# Shaping a nanobody against ribonuclease VapC

The target is the bacterial ribonuclease VapC, and the starting binder is a nanobody, a single antibody domain with three recognition loops, CDR1 to CDR3. The starting design does not settle into any reliable position on the target. All structures and binding outcomes here are computed predictions, with no affinity measurements behind them.

Target sequence: MRKQGRSLPDTNAIVRYLVSDDPALHAKAKDFFDEVKRGDIKAVILESVVAECIYVLTKIYKVPRDKAAESLTNLLHYRGIANDDRQELIRALSLFSERGIDIVDCILYAKATAVAGDRLFTFDGDLQKLLKRAKSTEQVN

Starting design: EVQLVESGGGLVQAGGSLRLSCVASGITFGSNGMAWYRQPPGNERDWVATIFGDATSYADSVKGRFTVSRDNAKNTLYLQMNSLEPEDTATYYCWDAGNEIWGQGTLVTVSS

Backbone model:
């Protein structure tokens, strides 16, 4: 049985899909992501692309943080999303929505807390506080 | 061809209100993201407000005074401007993220 190849949409494809709901304006992007949504195409959205999408939506287009995070989280739930790190990215987007922490730091935190024994090396006091609280919660279980 | 046409600008006394409109022609107004910008005389174009889906965001200088909304059935974006100050004097531009196009602008002058 042949393995199905995976598509790697870039930031521009994702942003155009998210900022327009008019099929005539962005028909190719809509067609592609509709296929991903149904699971007809497998896609991987790289973490660097997730971070860039957040930057464009919030800093360029001035979309509220929670709505930018919600839009990408919904996309990451599409059936055809084949990211190995899908859950880490979803957790990072949830943290980004809740806090005033930049998306790269949210991704670092989510990945550092996904595997017991992994450590985040940081000088950021806010991330250090988050890591301490996360380890206290893990110890209660 | 897609065009955005702003209207509703004019001269208003400080403390007054204006409602700006931006009408799209040449397409159905279906973009998920639209925004208002303004360019004060002799200055750069500044962001004012964004609407994305049902969510809105505002520059700190206009929070609580300005409200962005849209009516997709009329292909119209609105900016309700209350408690206007002389610092709000600018040409106001509508921007559509989906087509990446600007309107021609409408001048708002707030007198003291």
């Amino acid at each position: 049985m042949r393995k199905q190849g995976r598509s790697l949409p870039d930031t521009n494809a994702i942003v155009r899909y998210l900022v327009s709901d008019d099929p005539a304006l962005h028909a190719k992007a809509k067609d592609f992501f509709d296929e991903v949504k149904r699971g007809d195409i497998k896609a991987v959205i790289l973490e660097s692309v997730v971070a860039e999408c957040i930057y464009v939506l919030t800093k360029i287009y001035k979309v509220p943080r929670d709505k930018a995070a919600e839009s990408l989280t919904n996309l990451l739930h599409y059936r055809g999303i084949a990211n190995d790190d899908r859950q880490e990215l979803i957790r990072a987007l949830s943290l980004f929505s809740e806090r005033g922490i930049d998306i790269v730091d949210c991704i670092l935190y989510a990945k550092a807390t996904a595997v017991a024994g992994d450590r985040l090396f940081t000088f950021d006091g806010d991330l250090q506080k988050l890591l301490k609280r996360a380890k206290s919660t893990e110890q209660v279980n | 061809e897609v065009q955005l046409v702003e209207s509703g600008g004019g001269l208003v006394q400080a403390g007054g209100s204006l409602r700006l409109s931006c009408v799209a022609s040449g397409i159905t107004f279906g973009s998920n993201g639209m925004a208002w910008y303004r360019q004060p005389p002799g200055n750069e174009r500044d962001w004012v407000a964004t609407i994305f889906g049902d969510a809105t965001s505002y520059a700190d200088s206009v929070k609580g005074r300005f409200t962005v909304s849209r009516d997709n059935a009329k292909n119209t974006l609105y900016l309700q401007m209350n408690s206007l100050e002389p610092e709000d004097t600018a040409t106001y531009y509508c921007w559509d993220a989906g087509n990446e196009i600007w309107g021609q602008g409408t001048l708002v002058t707030v007198s003291s």

Residues are numbered sequentially along each chain, without an antibody numbering scheme. Each design is made from, and compared with, the best so far, called the working design. Substitutions are always in the binder.

## Phe29 to Ile and Asn32 to Gly

Both substitutions lie in CDR1, where the unplaced starting design offers no contacts to describe. Predicted affinity rises sharply, and this becomes the working design.

The binder now has a defined pose. The backbone of Gly32 hydrogen-bonds to target Asp21, while Ile29 only grazes that residue. Losing a side chain at position 32 may let the loop approach closely, although the two substitutions cannot be credited separately.

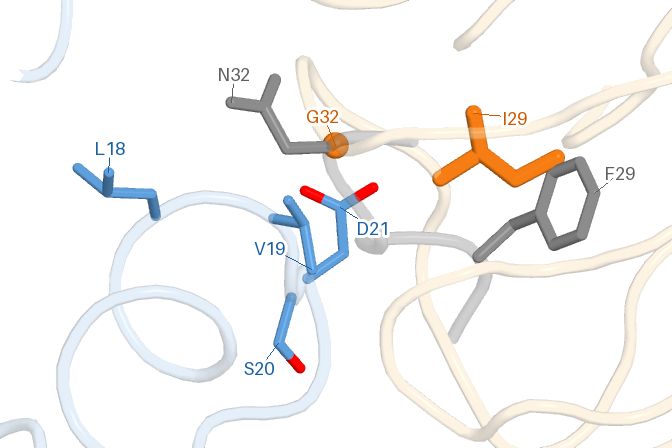
Asn32 to Gly and Phe29 to Ile near target Leu18 to Asp21, with old side chains in gray, new ones in orange and target residues in blue. These views use one predicted model apiece and draw its polar contacts as dashes; the description keeps to bonds found in a majority of the models.

## Gly32 to Ser, Phe52 to Tyr and Thr56 to Ile

Gly32 bonds to target Asp21. In CDR2, Phe52 rests against target Leu18, Val19, Val63 and Lys67, and Thr56 brushes Pro64. The variant is expected to be a much weaker binder and is dropped.

No dependable pose remains. Serine may crowd CDR1, or the tyrosine hydroxyl may be unwelcome in a largely nonpolar patch.

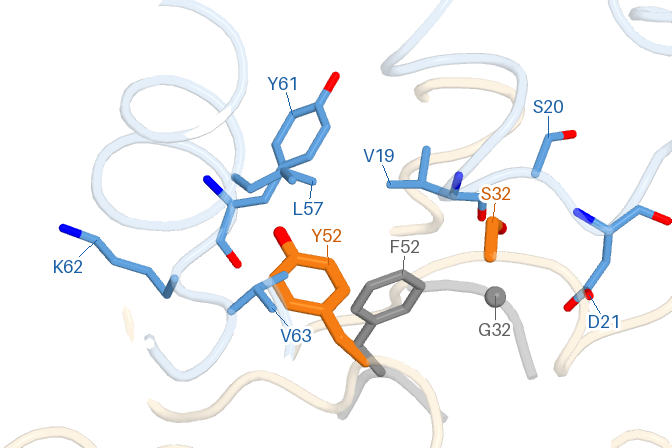
Phe52 to Tyr and Gly32 to Ser, overlaid on the earlier pose near target Val19, Asp21 and Val63.

## Gly30 to Ser and Gly32 to Gln

Both glycines use their backbones to hydrogen-bond to target Asp21. Predicted affinity falls steeply, so they stay.

Gln32 finds a hydrogen bond to target Ser20, but Ser30 has no lasting contact. Binder Ser31 also loses its backbone bond to Asp21, and binder Ile27 leaves target Asp22. The new bond seems poor compensation for loosening the loop's hold on these aspartates.

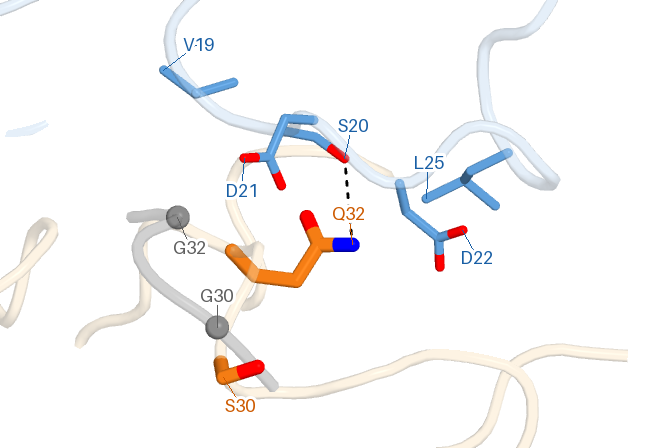
Gly32 to Gln and Gly30 to Ser beside target Ser20, Asp21 and Asp22.

## Ser57 to Ala and Gly98 to Arg

Ser57, in CDR2, hydrogen-bonds to the backbone of target Lys62 and lies against Pro64. Gly98, in CDR3, bonds through its backbone to target His26. A far weaker binder is predicted, and neither substitution is kept.

The model can no longer place the binder with confidence. Alanine lacks the bonding hydroxyl and arginine demands much more room than glycine, so either could be responsible.

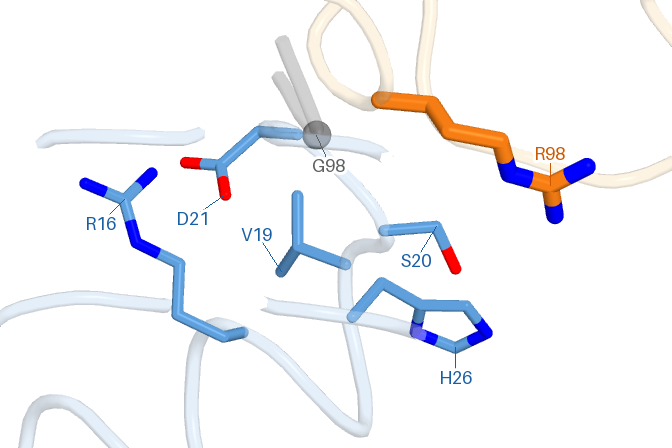
Gly98 to Arg among target Arg16, Ser20, Asp21 and His26.

## Ile27 to Asn, Ala55 to Glu and Trp95 to Leu

Ile27 in CDR1 touches target Asp22, Ala55 in CDR2 sits against Pro64 and Lys67, and Trp95 in CDR3 leans on Tyr61. Predicted affinity falls a long way, leaving the working design unchanged.

The pose becomes uncertain. Packing residues change in all three loops, so the cause is unclear, but placing a glutamate near target Lys67 does not rescue the combination.

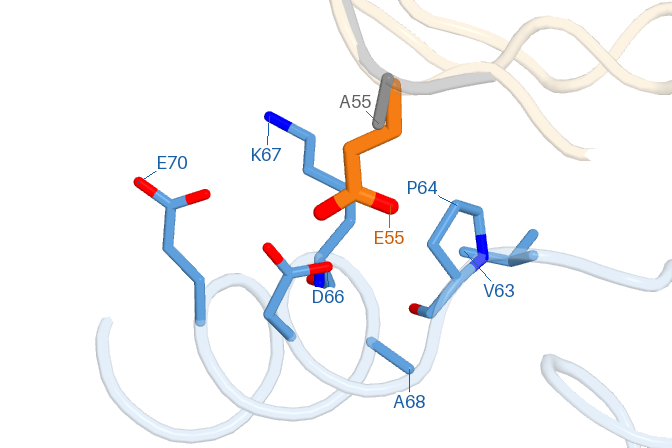
Ala55 to Glu, overlaid on the earlier pose near target Pro64, Asp66 and Lys67.

## Ala97 to Pro

Ala97, in CDR3, packs against target Val19 and Tyr61 and makes a backbone hydrogen bond to Arg16. With proline, the design is expected to bind much more weakly and is set aside.

Pro97 retains only the Tyr61 contact, and binder Trp95 loses its own contact with that ring. Proline restricts the backbone and has no amide hydrogen, so it probably disturbs the loop shape that supports these interactions.

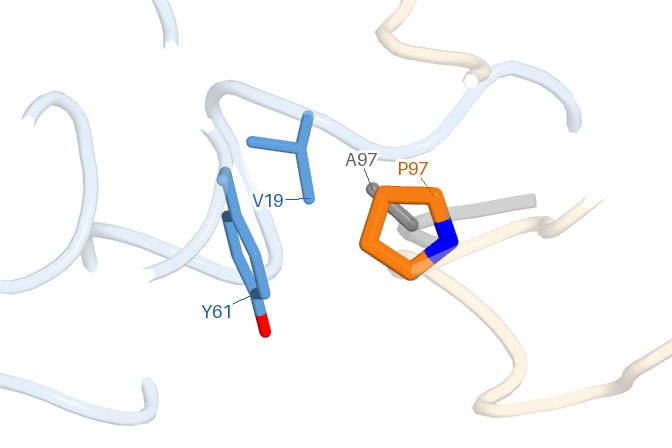
Ala97 to Pro against target Val19 and Tyr61.

## Gly98 to His

This substitution alone replaces the glycine whose backbone bonds to target His26. The result is a large fall in predicted affinity, and Gly98 is retained.

No trustworthy pose survives. As with arginine earlier, the likely difficulty is a side chain where CDR3 needs to lie close to the target.

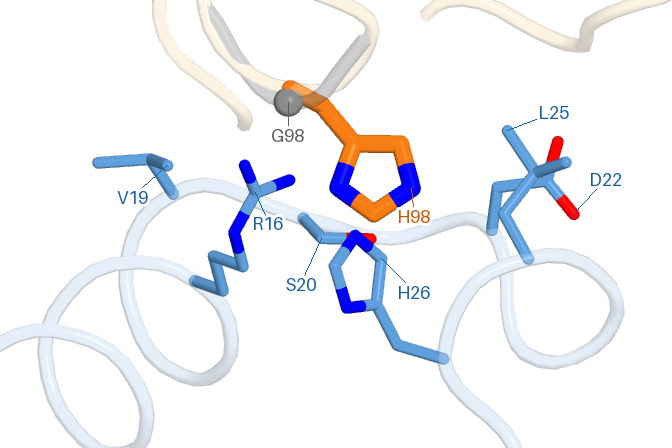
Gly98 to His near target Arg16, Leu25 and His26.

## Gly32 to His and Thr50 to Glu

Gly32 bonds to target Asp21, while Thr50 in CDR2 hydrogen-bonds to the backbone of target Tyr61 and packs against Lys62. Binding is predicted to weaken greatly, and the pair is discarded.

The binder has no clear placement. Histidine may obstruct CDR1, and a charged glutamate cannot donate a hydrogen bond as the threonine hydroxyl can.

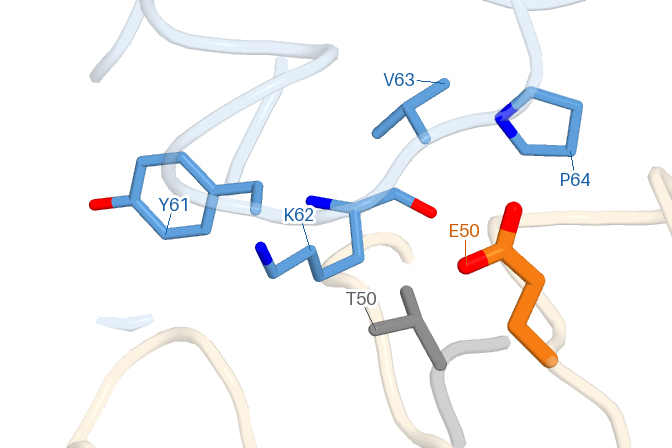
Thr50 to Glu beside target Tyr61, Lys62 and Val63.

## Gly33 to Val

Gly33, in CDR1, shares a backbone-to-backbone hydrogen bond with target Val19. Predicted affinity rises, and the valine variant becomes the working design.

Val33 preserves that bond and adds packing against target Val19, Tyr61 and Val63. It appears to fill a hydrophobic space that glycine leaves empty. Since nothing else is substituted, the gain belongs to this residue.

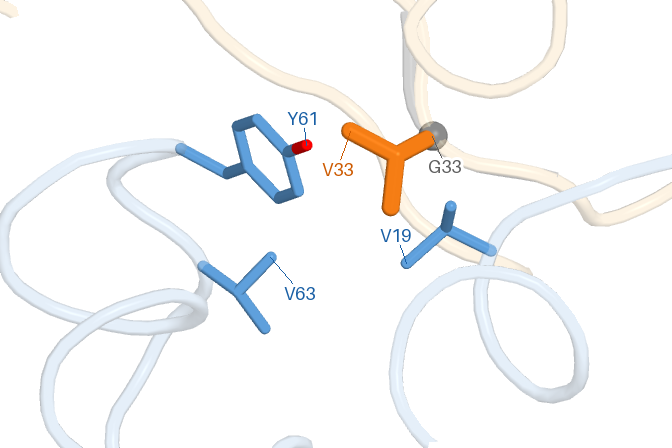
Gly33 to Val among target Val19, Tyr61 and Val63.

## Ile29 to Tyr, Gly53 to Arg and Ser57 to Leu

Ile29 skims target Asp21, Gly53 in CDR2 has no persistent contact, and Ser57 engages target Lys62 and Pro64. This design is expected to be a far weaker binder and goes no further.

It adopts a different pose, with binder Leu57 against target Val19, Tyr61 and Val63, the patch Val33 occupies in the working design. Neither Tyr29 nor Arg53 holds a contact. The new hydrophobic packing apparently cannot make up for the original arrangement.

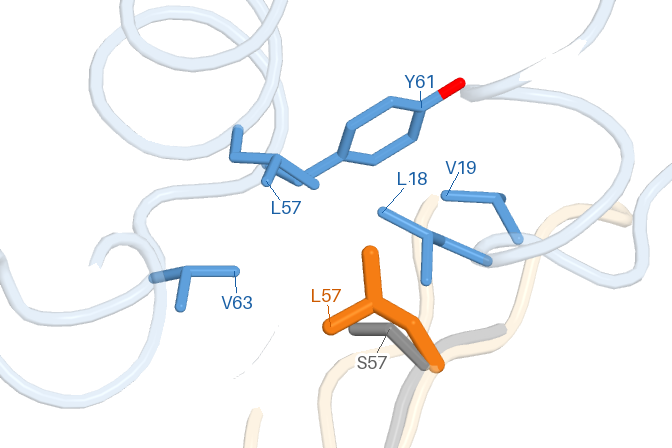
Ser57 to Leu near target Val19, Tyr61 and Val63, with the earlier binder overlaid on the variant's pose.

## Ser57 to Gly and Asn99 to Arg

Ser57 bonds to the backbone of target Lys62 and touches Pro64, and Asn99 in CDR3 rests on target Leu25. Predicted affinity is essentially unchanged, so the working design stands.

Arg99 keeps the Leu25 contact and forms a salt bridge with target Asp22. However, Gly57 only brushes Pro64, binder Ala55 loses its packing there, and binder Glu100 loses a salt bridge with target Arg16. Gains and losses may cancel, but the Ser57 bond is evidently not indispensable.

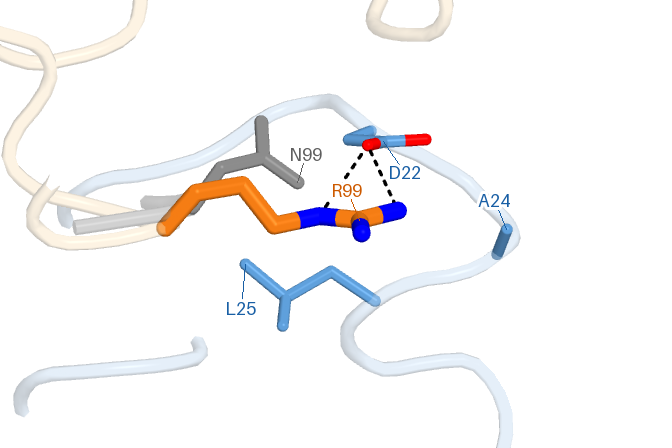
Asn99 to Arg beside target Asp22, Ala24 and Leu25.

## Phe52 to Val, Ala55 to Pro and Ser57 to Thr

These CDR2 residues cover adjoining parts of the target: Phe52 meets Leu18, Val63 and Lys67, Ala55 meets Pro64 and Lys67, and Ser57 meets Lys62 and Pro64. Predicted affinity falls heavily, and all three original residues remain.

The variant lacks a reliable pose. Valine has less reach than phenylalanine, proline may reshape the loop and threonine adds a branch, but their effects cannot be separated.

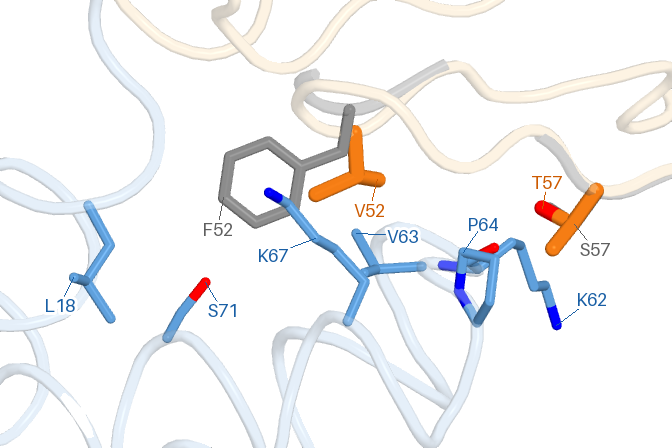
Phe52 to Val and Ser57 to Thr, overlaid on the earlier pose near target Lys62, Val63, Pro64 and Lys67.

## Ser57 to Tyr

Here only the serine facing target Lys62 and Pro64 changes. The design is predicted to be a much weaker binder and is not carried forward.

Its position on the target is unresolved. Since glycine is tolerated alongside Arg99, tyrosine's bulk is a likelier cause than loss of the serine bond alone.

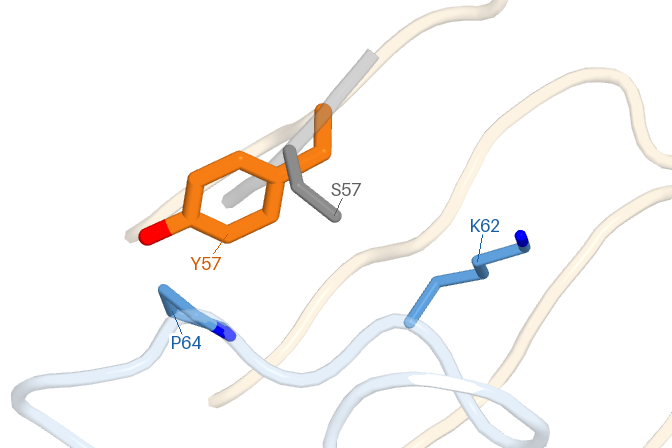
Ser57 to Tyr next to target Lys62 and Pro64.

## Gly30 to Pro and Gly98 to Arg

Gly30 bonds through its backbone to target Asp21. In the current working design, Gly98 lightly touches target Arg16, Val19, Ser20, Leu25 and His26. Expected affinity drops markedly, and both glycines are kept.

Arg98 forms a salt bridge with Asp21 and packs against target Ser20, Asp22 and Leu25. Yet Pro30, which cannot donate a backbone hydrogen bond, merely grazes Asp21, and binder Asn99 leaves Leu25. The new contacts seem to come at the expense of a better fit.

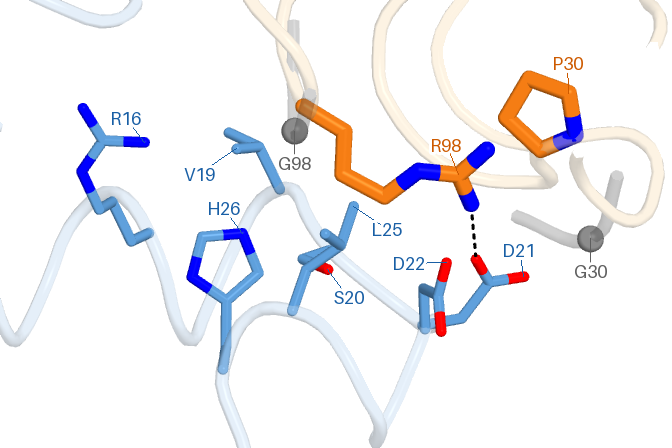
Gly98 to Arg and Gly30 to Pro around target Ser20, Asp21, Asp22 and Leu25.

## Ser31 to Asn, Trp95 to Phe and Asn99 to Tyr

Ser31 makes a backbone bond to target Asp21, Trp95 lies against Tyr61, and Asn99 touches Leu25. The variant is expected to be a stronger binder and takes over as the working design.

Asn31 and Phe95 preserve their predecessors' contacts. Tyr99 packs against target Asp22 and Leu25 and hydrogen-bonds to Asp22. Elsewhere, binder Thr28 gains a backbone bond to Asp22, and binder Glu100 a hydrogen bond to Tyr61. A ring with a polar tip plausibly suits the mixed surface at Asp22 and Leu25, though no design isolates its contribution.

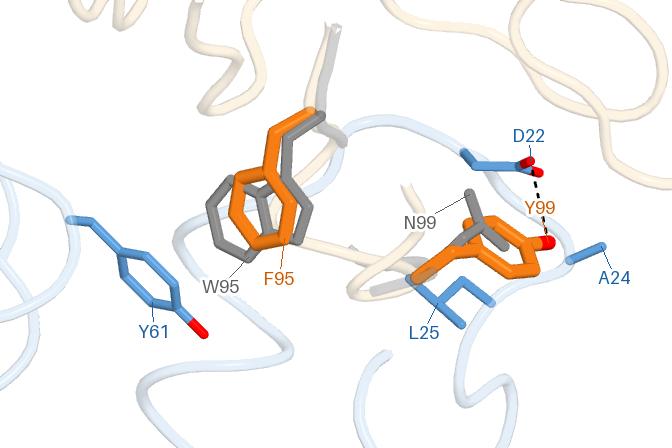
Asn99 to Tyr and Trp95 to Phe with target Asp22, Leu25 and Tyr61.

## Gly98 to Thr

The backbone of Gly98 now hydrogen-bonds to target Arg16. With threonine, predicted affinity falls, and the working design keeps its glycine.

Thr98 packs against target Ser20 and bonds to the backbone of Asp21, while binder Gly30 and Gly32 regain bonds to Asp21. But binder Thr28 loses its bond to Asp22, binder Val33 and Thr50 lose their packing on target Val63, and binder Asp96 comes close to the like-charged Asp21. Even a modest side chain appears to shift the interface unfavorably.

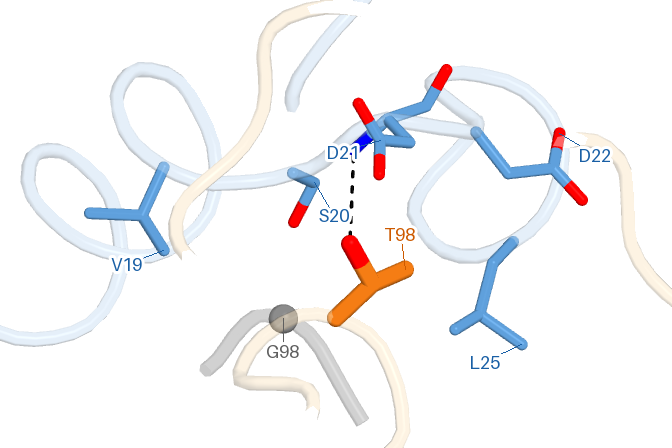
Gly98 to Thr near target Val19, Ser20 and Asp21.

## Gly32 to Leu and Tyr99 to Leu

Gly32 lightly touches target Val19, Ser20 and Asp21, while Tyr99 bonds to Asp22 and covers Leu25. A considerably weaker binder is predicted, and the variant is abandoned.

Leu32 packs against Ser20 and Asp21, but Leu99 scarcely reaches Asp22. Binder Thr28, Phe52 and Ala97 lose contacts with target Asp22, Ser71 and Val19, respectively. Leucine may wedge CDR1 outward at position 32, and at position 99 it has no polar group for the aspartate.

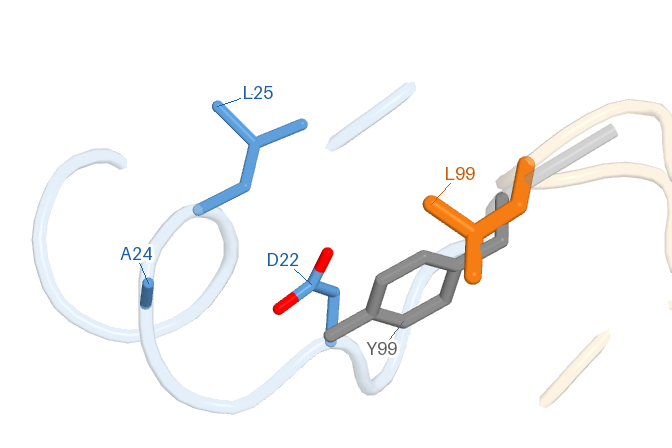
Tyr99 to Leu beside target Asp22, Ala24 and Leu25.

## Thr28 to Val, Gly32 to Tyr and Phe52 to Val

Thr28 in CDR1 makes a backbone bond to target Asp22, Gly32 skirts target Val19 to Asp21, and Phe52 packs against target Val63, Lys67 and Ser71. Predicted affinity falls sharply, and the substitutions are rejected.

No convincing pose emerges. Valine could in principle preserve the backbone bond at position 28, so added bulk at 32 and lost bulk at 52 are the likelier causes.

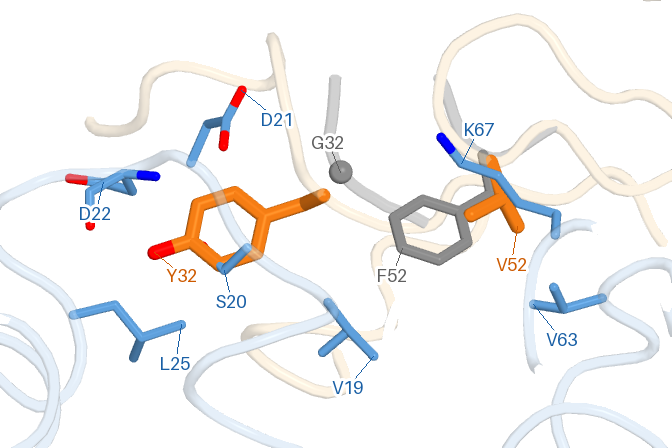
Phe52 to Val and Gly32 to Tyr, overlaid on the earlier pose near target Val19, Asp21, Val63 and Lys67.

## The resulting design

The best design overall carries Phe29 to Ile, Ser31 to Asn, Asn32 to Gly, Gly33 to Val, Trp95 to Phe and Asn99 to Tyr. It has a confidently modelled interface and is expected to be a far stronger binder than the starting design.

Final design: EVQLVESGGGLVQAGGSLRLSCVASGITIGNGVMAWYRQPPGNERDWVATIFGDATSYADSVKGRFTVSRDNAKNTLYLQMNSLEPEDTATYYCFDAGYEIWGQGTLVTVSS

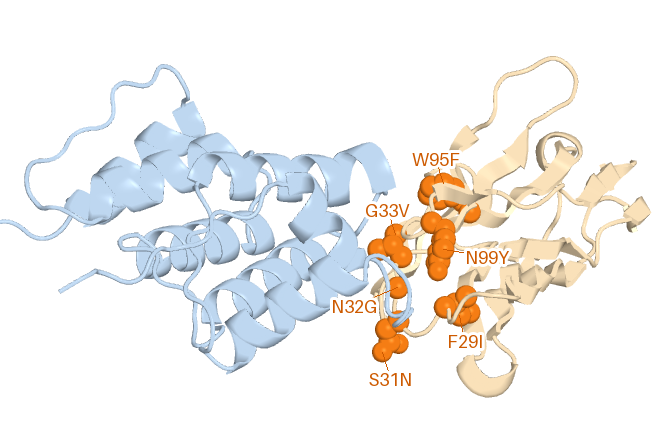
The whole final complex, with the target in pale blue, the binder in pale orange and side chains that differ from the start as orange spheres.

## What VapC wants from a binder

The predictions favor nonpolar packing on target Val19, Tyr61 and Val63. Binder Val33 touches all three while keeping its backbone bond to Val19, supported by a small alanine at position 97 and an aromatic ring at 95. Alongside, binder Phe52 covers target Val63, Lys67 and Ser71, and framework Trp47 rests on target Lys62. Compact residues suit the rest of CDR2: Thr50 and Ser57 bond to the target backbone at Tyr61 and Lys62, and Ala55 packs against Pro64 and Lys67.

At the target's acidic loop, the predictions favor close backbone approach, with binder Asn31 bonding to Asp21 and Thr28 to Asp22. Position 99 appears to suit a long side chain with a polar end, such as tyrosine, spanning target Leu25 and Asp22. Binder Gly98 and Glu100 hold target Arg16 through a backbone bond and a salt bridge.

The clearest things to avoid are a side chain at binder position 98, proline at 97 and a bulky ring at 57. Glycine is also preferred at 30 and 32, and phenylalanine at 52, although these were only varied in combination. Throughout, the predictions favor new contacts that leave the existing fit of the loops intact.